# Tuning a nanobody against a Mg chelatase-related protein

The target is the Mg chelatase-related protein C-terminal domain-containing protein from the Microgenomates group.

Target sequence: MTIDELLPRVEYSALLCLNRASEQFAFSYRRYESMLRISYTIASLDQSDIVTKHQLLEALQYREQRI

Starting nanobody, numbered sequentially along the chain: EVQLVESGGGLVQPGGSLRLSCAASGSISNIAGMAWYRQAPGKGRELVAGINGVGGTEYADSVKGRFTISRDNAKNTLYLQMNSLRPEDTAVYYCAFGNFIPRRIGLPEYWGQGTLVTVSS

Modelled complex:
């Protein structure tokens, strides 16, 4: 699934959260894309068609925020 | 450049209803999400309702069951139906469109000028 297909499936508040994290930790494009893909995988495991803020926050914890 | 114009605000009695509209104009590519925010005097802006590209909605707890966000993609228009209005809903309401294109990380959100809603007690 392409990133253009993923973005519309993300909750508005989750996108804001991701963008704030991206600014705070200076995400590369690859890391930004990885966070979206991990979030979507978590949402799929929860049987959700939508990436919520919960899945996005869980994805961020997967990458261990040691910066 | 994207321009957002809110309309539909006004003075209304408690228990009343208003429908806010937000028309977008200009060059718009890939809008991933849209939202309504409000700012009461002396307070920060708060998210009232959001809608994503596939129609998924979210609401602040204070407005659940009373407000409904919707969009018309053909008209590039965002709506907020506000029912059972209360004095605490008095605020300037802003629409915001998010264009979260990954290759342009950090793109500014598009904001309207705001429309005032006053619920008189």
């Amino acid at each position: 699934m392409t990133i253009d297909e993923l973005l519309p499936r993300v909750e508005y508040s989750a996108l804001l959260c991701l963008n704030r994290a991206s600014e705070q930790f200076a995400f590369s494009y690859r890391r930004y894309e990885s966070m979206l893909r991990i979030s979507y995988t978590i949402a799929s495991l929860d049987q959700s068609d939508i990436v919520t803020k919960h899945q996005l926050l869980e994805a961020l914890q997967y990458r261990e925020q040691r910066i | 450049e994207v321009q957002l114009v809110e309309s539909g605000g006004g003075l209304v009695q408690p228990g009343g209803s208003l429908r806010l509209s937000c028309a977008a104009s200009g060059s718009i590519s890939n809008i991933a999400g849209m939202a309504w925010y409000r700012q009461a005097p002396g307070k920060g802006r708060e998210l009232v309702a959001g809608i994503n590209g596939v129609g998924g909605t979210e609401y602040a707890d204070s407005v659940k069951g009373r407000f409904t966000i919707s969009r018309d993609n053909a008209k590039n228009t965002l709506y907020l139906q506000m029912n059972s209005l209360r004095p605490e809903d008095t605020a300037v309401y802003y629409c915001a469109f998010g264009n979260f294109i990954p290759r342009r990380i950090g793109l500014p959100e598009y904001w309207g000028q705001g429309t005032l809603v006053t619920v008189s007690s």

Nothing here has been made or tested; all structures and binding effects are predictions.

## Round 1

Problem: Do the binder replacements F100M and R103H hurt binding?

Solution: No, they are predicted to be essentially neutral. The nanobody has no convincing placement on the target with or without these CDR3 changes, and the starting design remains our template.

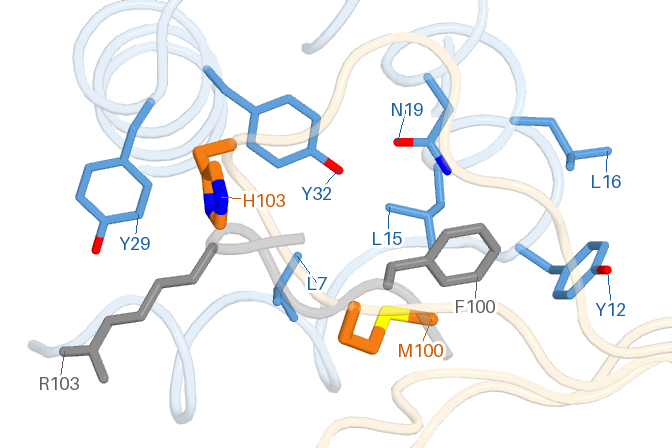
F100M and R103H with target L7, Y12 and Y29; old side chains are gray, new ones orange and target residues blue. Dashes in these pictures mark polar contacts in a single prediction; the text goes by what most predictions agree on, which may be fewer bonds.

## Round 2

Problem: How do A32P and F100Y affect recognition of the target?

Solution: Predicted recognition improves, and both join the template. The binder now settles into a defined position, with P32 in CDR1 against target L7 and L15. Proline's nonpolar ring plausibly suits those leucines. Y100 in CDR3 makes no consistent contact, though either replacement could contribute.

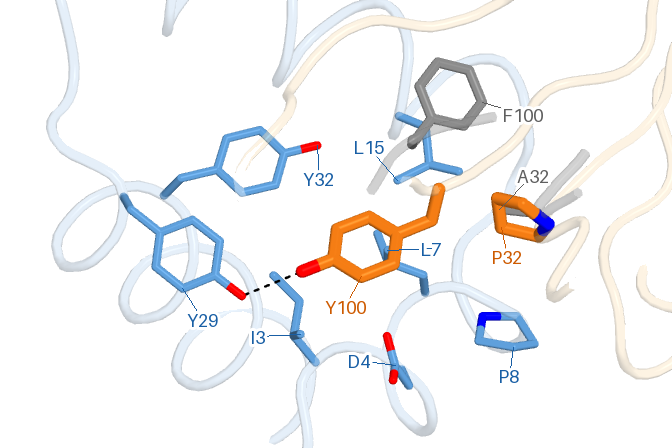
A32P and F100Y with target I3, D4, L7 and L15.

## Round 3

Problem: Claim: R104G with G106L makes a better binder. Agree or disagree?

Solution: Disagree; predicted binding is far worse. In the template's CDR3, R104 has no lasting contact and G106 grazes target N19. The variant no longer docks reliably, which those sparse contacts don't explain.

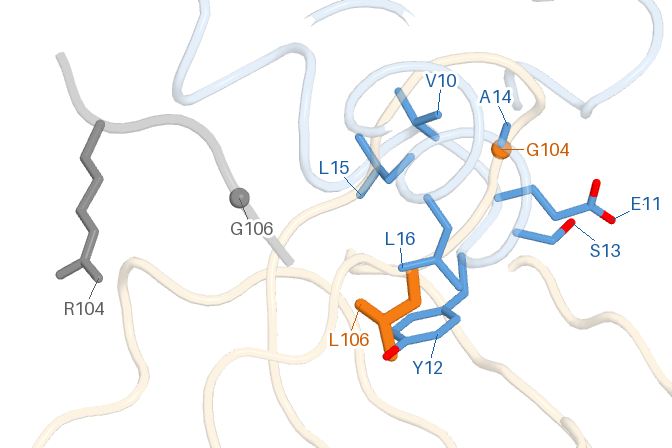
R104G and G106L overlaid on the template's pose, with target Y12, L15 and L16.

## Round 4

Problem: Up, down or flat: binding after G33A and N52D?

Solution: Sharply down in the prediction, with no clear binding mode left. G33 in CDR1 brushes target Y12, while N52 in CDR2 rests against target P8 and V10 and hydrogen-bonds to the V10 backbone. Aspartate adds charge and cannot donate a hydrogen bond, a possible cause, though G33A may share the blame.

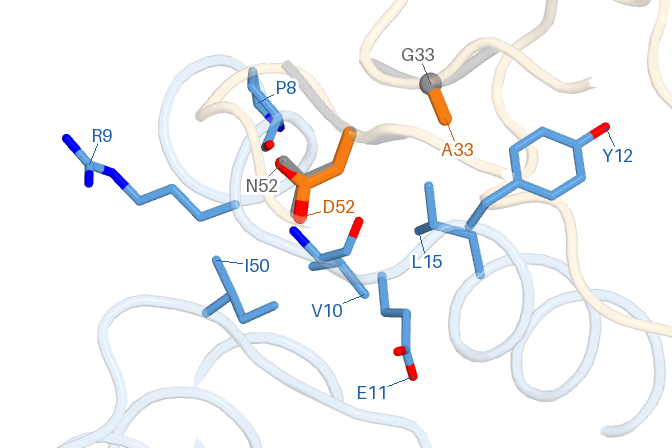
G33A and N52D overlaid on the template's pose, with target P8, V10 and Y12.

## Round 5

Problem: Is V54I with P108A an upgrade?

Solution: No, it's a large predicted downgrade, and placement becomes uncertain. V54 in CDR2 lies against target P8 and R9, sharing a backbone hydrogen bond with P8. P108 in CDR3 skims target Y12 and L16. Extra bulk might disturb that bond, or losing proline might loosen CDR3.

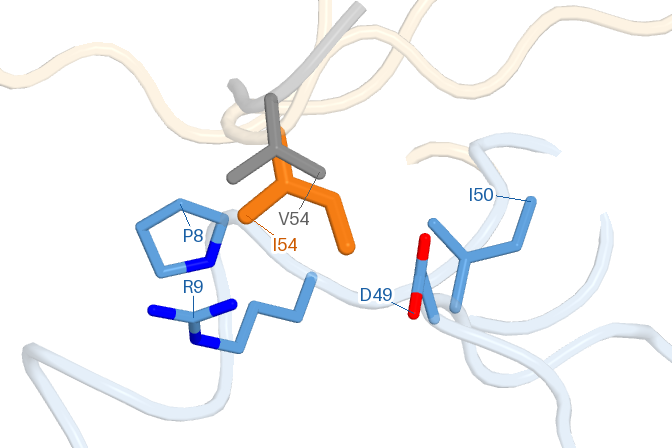
V54I overlaid on the template's pose, with target P8 and R9.

## Round 6

Problem: Before G98L and R104G go on the order sheet, do they hurt binding?

Solution: No, they are predicted to help greatly, and both enter the template. Neither original CDR3 residue holds a contact. Now L98 nestles against target Y12, L15 and L16, and G104 brushes target Y29 and Y32. Binder I105 also gains target S28, while binder L107 reaches target L7 and makes a backbone hydrogen bond to target N19. Leucine probably buries a hydrophobic patch that glycine cannot cover, though G104 may help the loop settle.

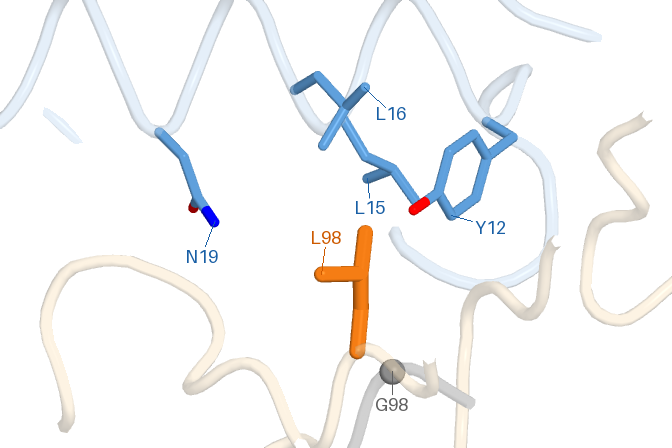
G98L with target Y12, L15, L16 and N19.

## Round 7

Problem: What do G50K and I51L do to recognition?

Solution: Modelled recognition suffers badly, leaving no dependable placement. Both original CDR2 residues lightly touch target Y12, and a long, charged lysine may not fit beside that ring.

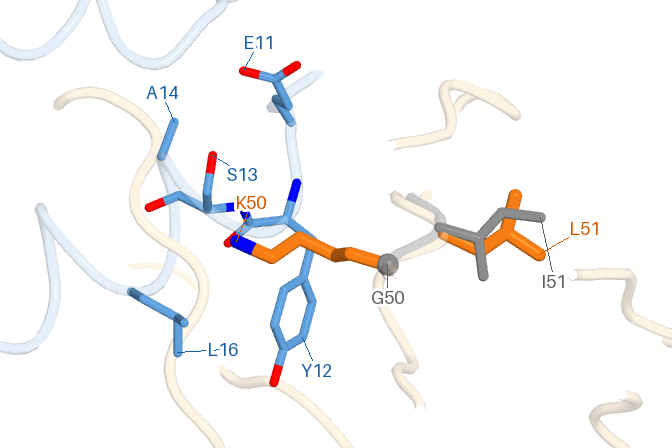
G50K and I51L overlaid on the template's pose, with target E11, Y12 and S13.

## Round 8

Problem: Claim: L98M with I105N beats the template. Agree or disagree?

Solution: Disagree; it is predicted to bind worse. In CDR3, M98 keeps leucine's partners. However, I105 lies against target F27, S28, Y29 and Y32, whereas N105 only grazes target E23. A polar amide probably suits that aromatic surface poorly. Binder Y100 and L107 also lose contacts.

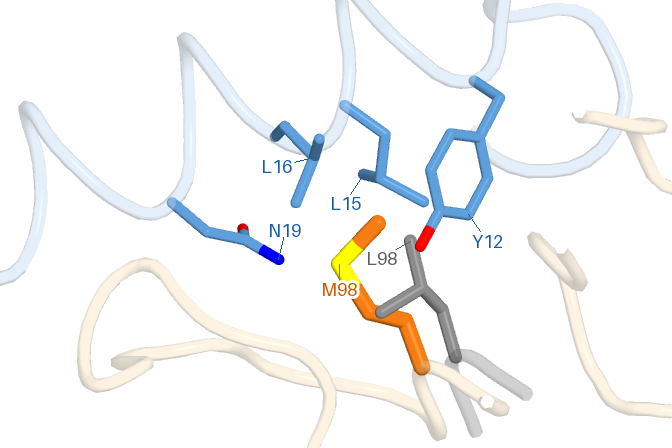
L98M with target Y12, L15 and L16.

## Round 9

Problem: Does binding go up, down or stay flat after N52T and L107V?

Solution: Predicted binding goes far down. T52 in CDR2 hydrogen-bonds to the backbone of target P8 instead of V10 and loses asparagine's packing. In CDR3, V107 gives up leucine's contacts with target L7, L15 and N19. Binder Y37 loses its hydrogen bond to target Y12 while binder E109 gains one, suggesting a shifted interface.

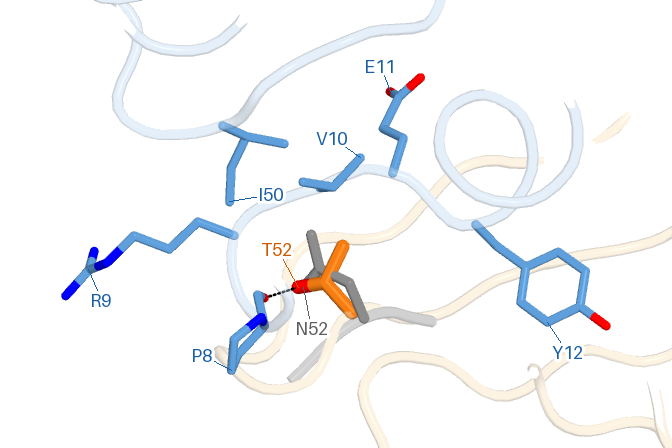
N52T with target P8, V10 and Y12.

## Round 10

Problem: Are A35P and I51S an upgrade over the template?

Solution: No, they're a steep computed downgrade, without reliable docking. A35 in CDR1 sits against target Y12, which I51 in CDR2 just reaches. Proline may distort the supporting strand, and serine may weaken the nanobody's own packing.

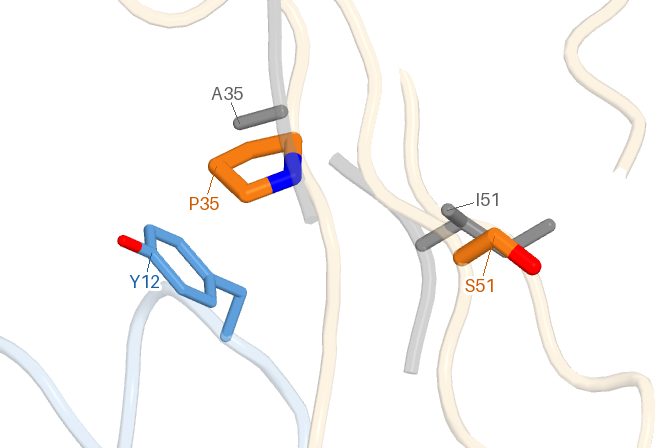
A35P and I51S with target Y12.

## Round 11

Problem: Would P32E and E109Y hurt binding?

Solution: Yes, predicted binding suffers heavily, and the binder loses its defined position. P32 in CDR1 leans on target L7, an unpromising neighbour for charged glutamate. E109 in CDR3 only skims target L16 and N19, but its replacement could matter too.

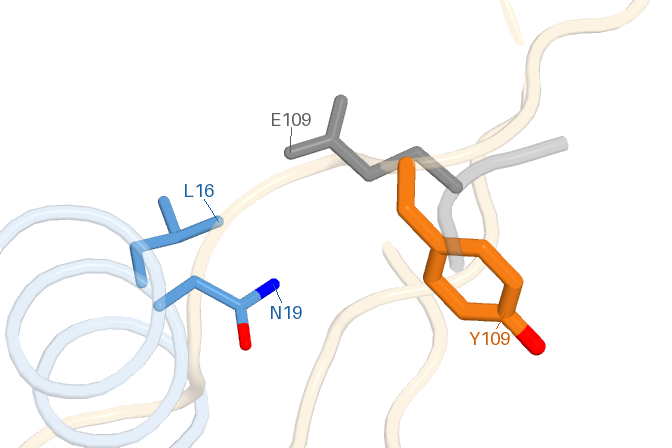
E109Y overlaid on the template's pose, with target L16 and N19.

## Round 12

Problem: How does recognition respond to N30I and G53F?

Solution: Predicted recognition looks essentially the same, so the template stays. In CDR1, I30 drops asparagine's faint contacts with target D4 and P8. In CDR2, F53 trades glycine's backbone hydrogen bond with P8 for packing against it, perhaps an even exchange.

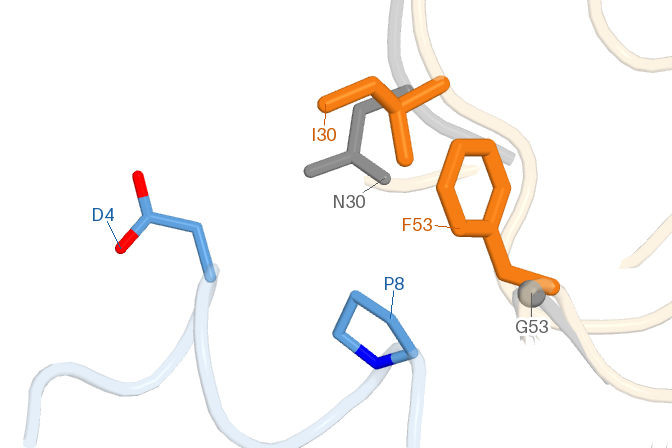
N30I and G53F with target D4 and P8.

## Round 13

Problem: Claim: R103S with G106R binds better. Agree or disagree?

Solution: Disagree; it's predicted to be about equal, and neither is kept. In CDR3, S103 loses a glancing contact with target Y29. G106 brushes target N19, S22 and Y32, and R106 only N19. Position 106 can evidently accept at least one large side chain.

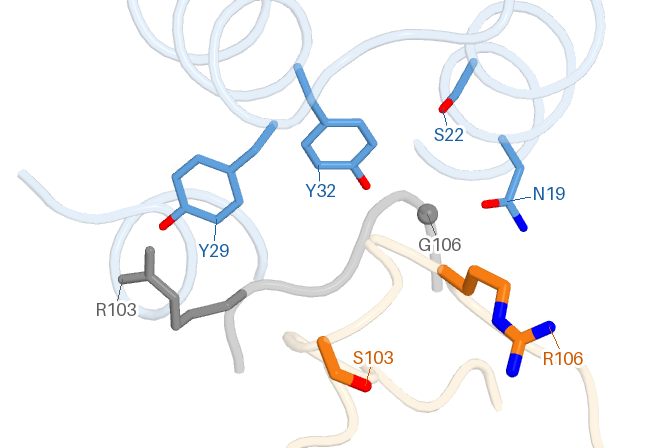
R103S and G106R with target N19, S22, Y29 and Y32.

## Round 14

Problem: Up, down or flat: binding after G50I and G106I?

Solution: Far down, by prediction. The light contacts of G50 in CDR2 and G106 in CDR3 give way to an unresolved placement. Since position 106 tolerates arginine, crowding between I50 and target Y12 seems the likelier cause, although branched isoleucine could also strain CDR3.

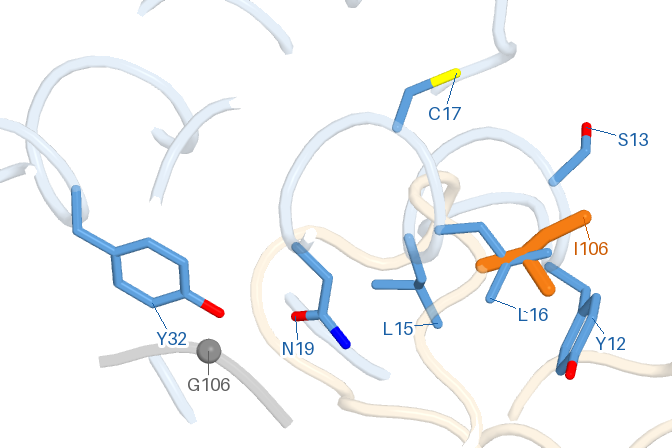
G106I overlaid on the template's pose, with target L16, N19 and Y32.

## Round 15

Problem: Is L98S with L107Q an upgrade?

Solution: No, it's a major predicted downgrade. S98 hydrogen-bonds to target Y12 but surrenders leucine's packing against Y12, L15 and L16. Q107 holds no contact, and binder I105 loses target S28 and Y29. The new polar bond apparently cannot make up for CDR3's lost hydrophobic contacts.

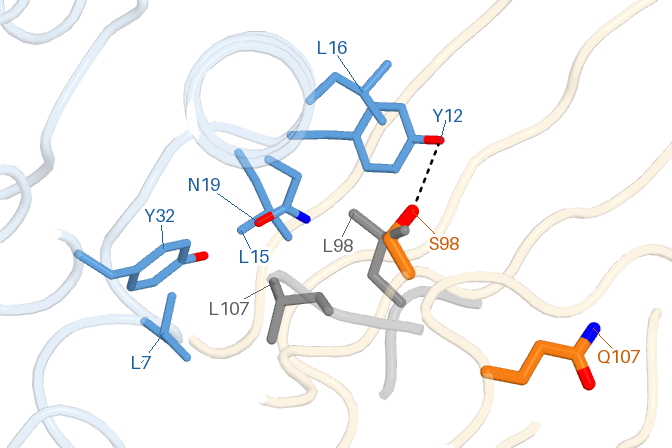
L98S and L107Q with target Y12, L15, L16 and N19.

## Round 16

Problem: What is the effect of M34F and G50L on recognition?

Solution: Computed recognition suffers severely, with no trustworthy docking. M34 in CDR1 and G50 in CDR2 both graze target Y12. Leucine, lysine and isoleucine at position 50 all accompany this collapse, suggesting a size limit, although each comes with another replacement.

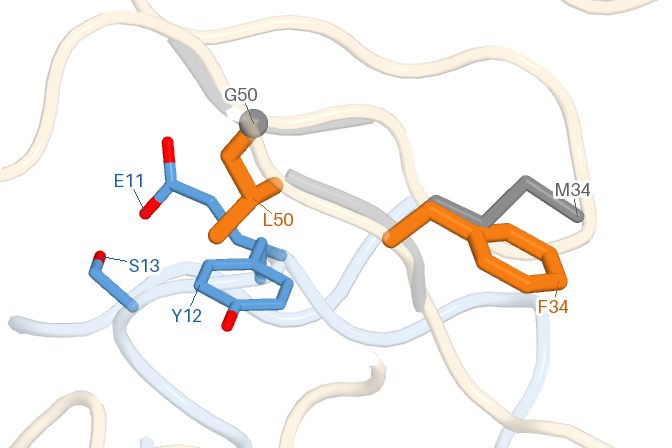
M34F and G50L overlaid on the template's pose, with target E11, Y12 and S13.

## Round 17

Problem: Claim: N99L with P108R improves on the template. Agree or disagree?

Solution: Agree, it is predicted to bind better and becomes the template. Neither CDR3 position consistently touches the target before or after, and binder L107 loses target L7. The contacts don't explain this gain.

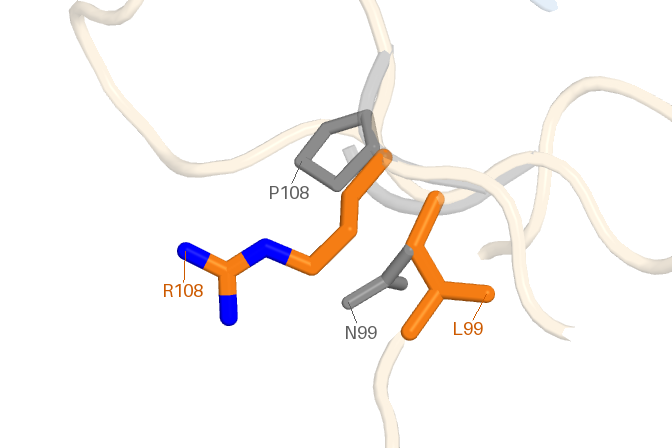
N99L and P108R, with no target residue close enough to draw.

## Round 18

Problem: Is binding up, down or flat after P32L and L98I?

Solution: Steeply down in the prediction. L32 in CDR1 keeps target L7 and adds P8 and L15, while I98 in CDR3 keeps target Y12 and L16 but loses L15. Binder Y37 also loses its hydrogen bond to Y12. Both replacements are nonpolar, so shape is probably the issue.

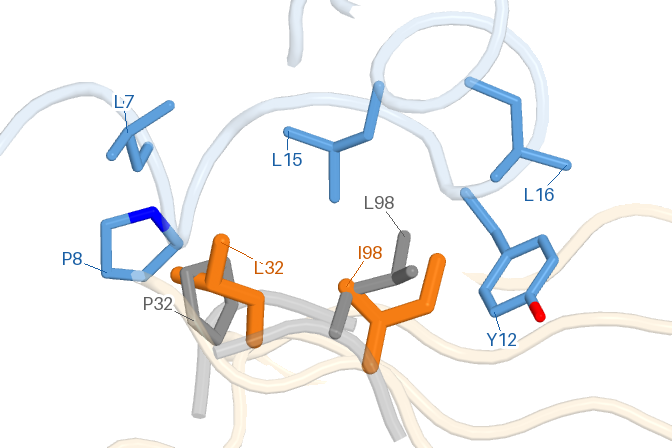
P32L and L98I with target L7, P8, Y12, L15 and L16.

## What this target wants

The best design comes from round 17 and carries A32P, G98L, N99L, F100Y, R104G and P108R. It has a confidently modelled interface and is predicted to bind far better than the start.

Final sequence: EVQLVESGGGLVQPGGSLRLSCAASGSISNIPGMAWYRQAPGKGRELVAGINGVGGTEYADSVKGRFTISRDNAKNTLYLQMNSLRPEDTAVYYCAFLLYIPRGIGLREYWGQGTLVTVSS

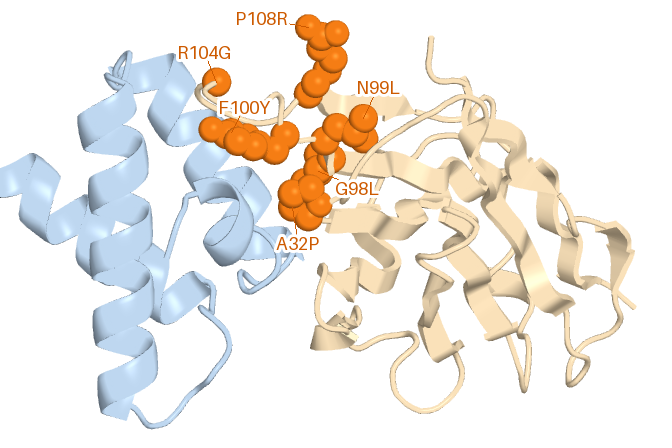
The final complex, with the target pale blue, the binder pale orange and side chains that differ from the start as orange spheres.

The predictions favor well-fitted hydrophobic side chains: binder L98 against target Y12, L15 and L16, binder I105 against target F27, Y29 and Y32, and binder L107 against target L15. Compact P32 and aromatic Y100 on the binder both meet target L7. Binder A35 and framework residues Y37 and L47 surround target Y12, with Y37 supplying a hydrogen bond.

Polar anchoring comes largely from CDR2. Binder N52 hydrogen-bonds to the backbone of target V10, the backbones of binder G53 and V54 to target P8, and binder E58 to target S13.

Because the replacements come in pairs, single-position lessons are inferences. Still, the predictions favor keeping binder G50 and N52, and avoiding charge or bulk at 32, proline at 35, reshaped side chains at 98 or 107, and polar ones at 98, 105 or 107.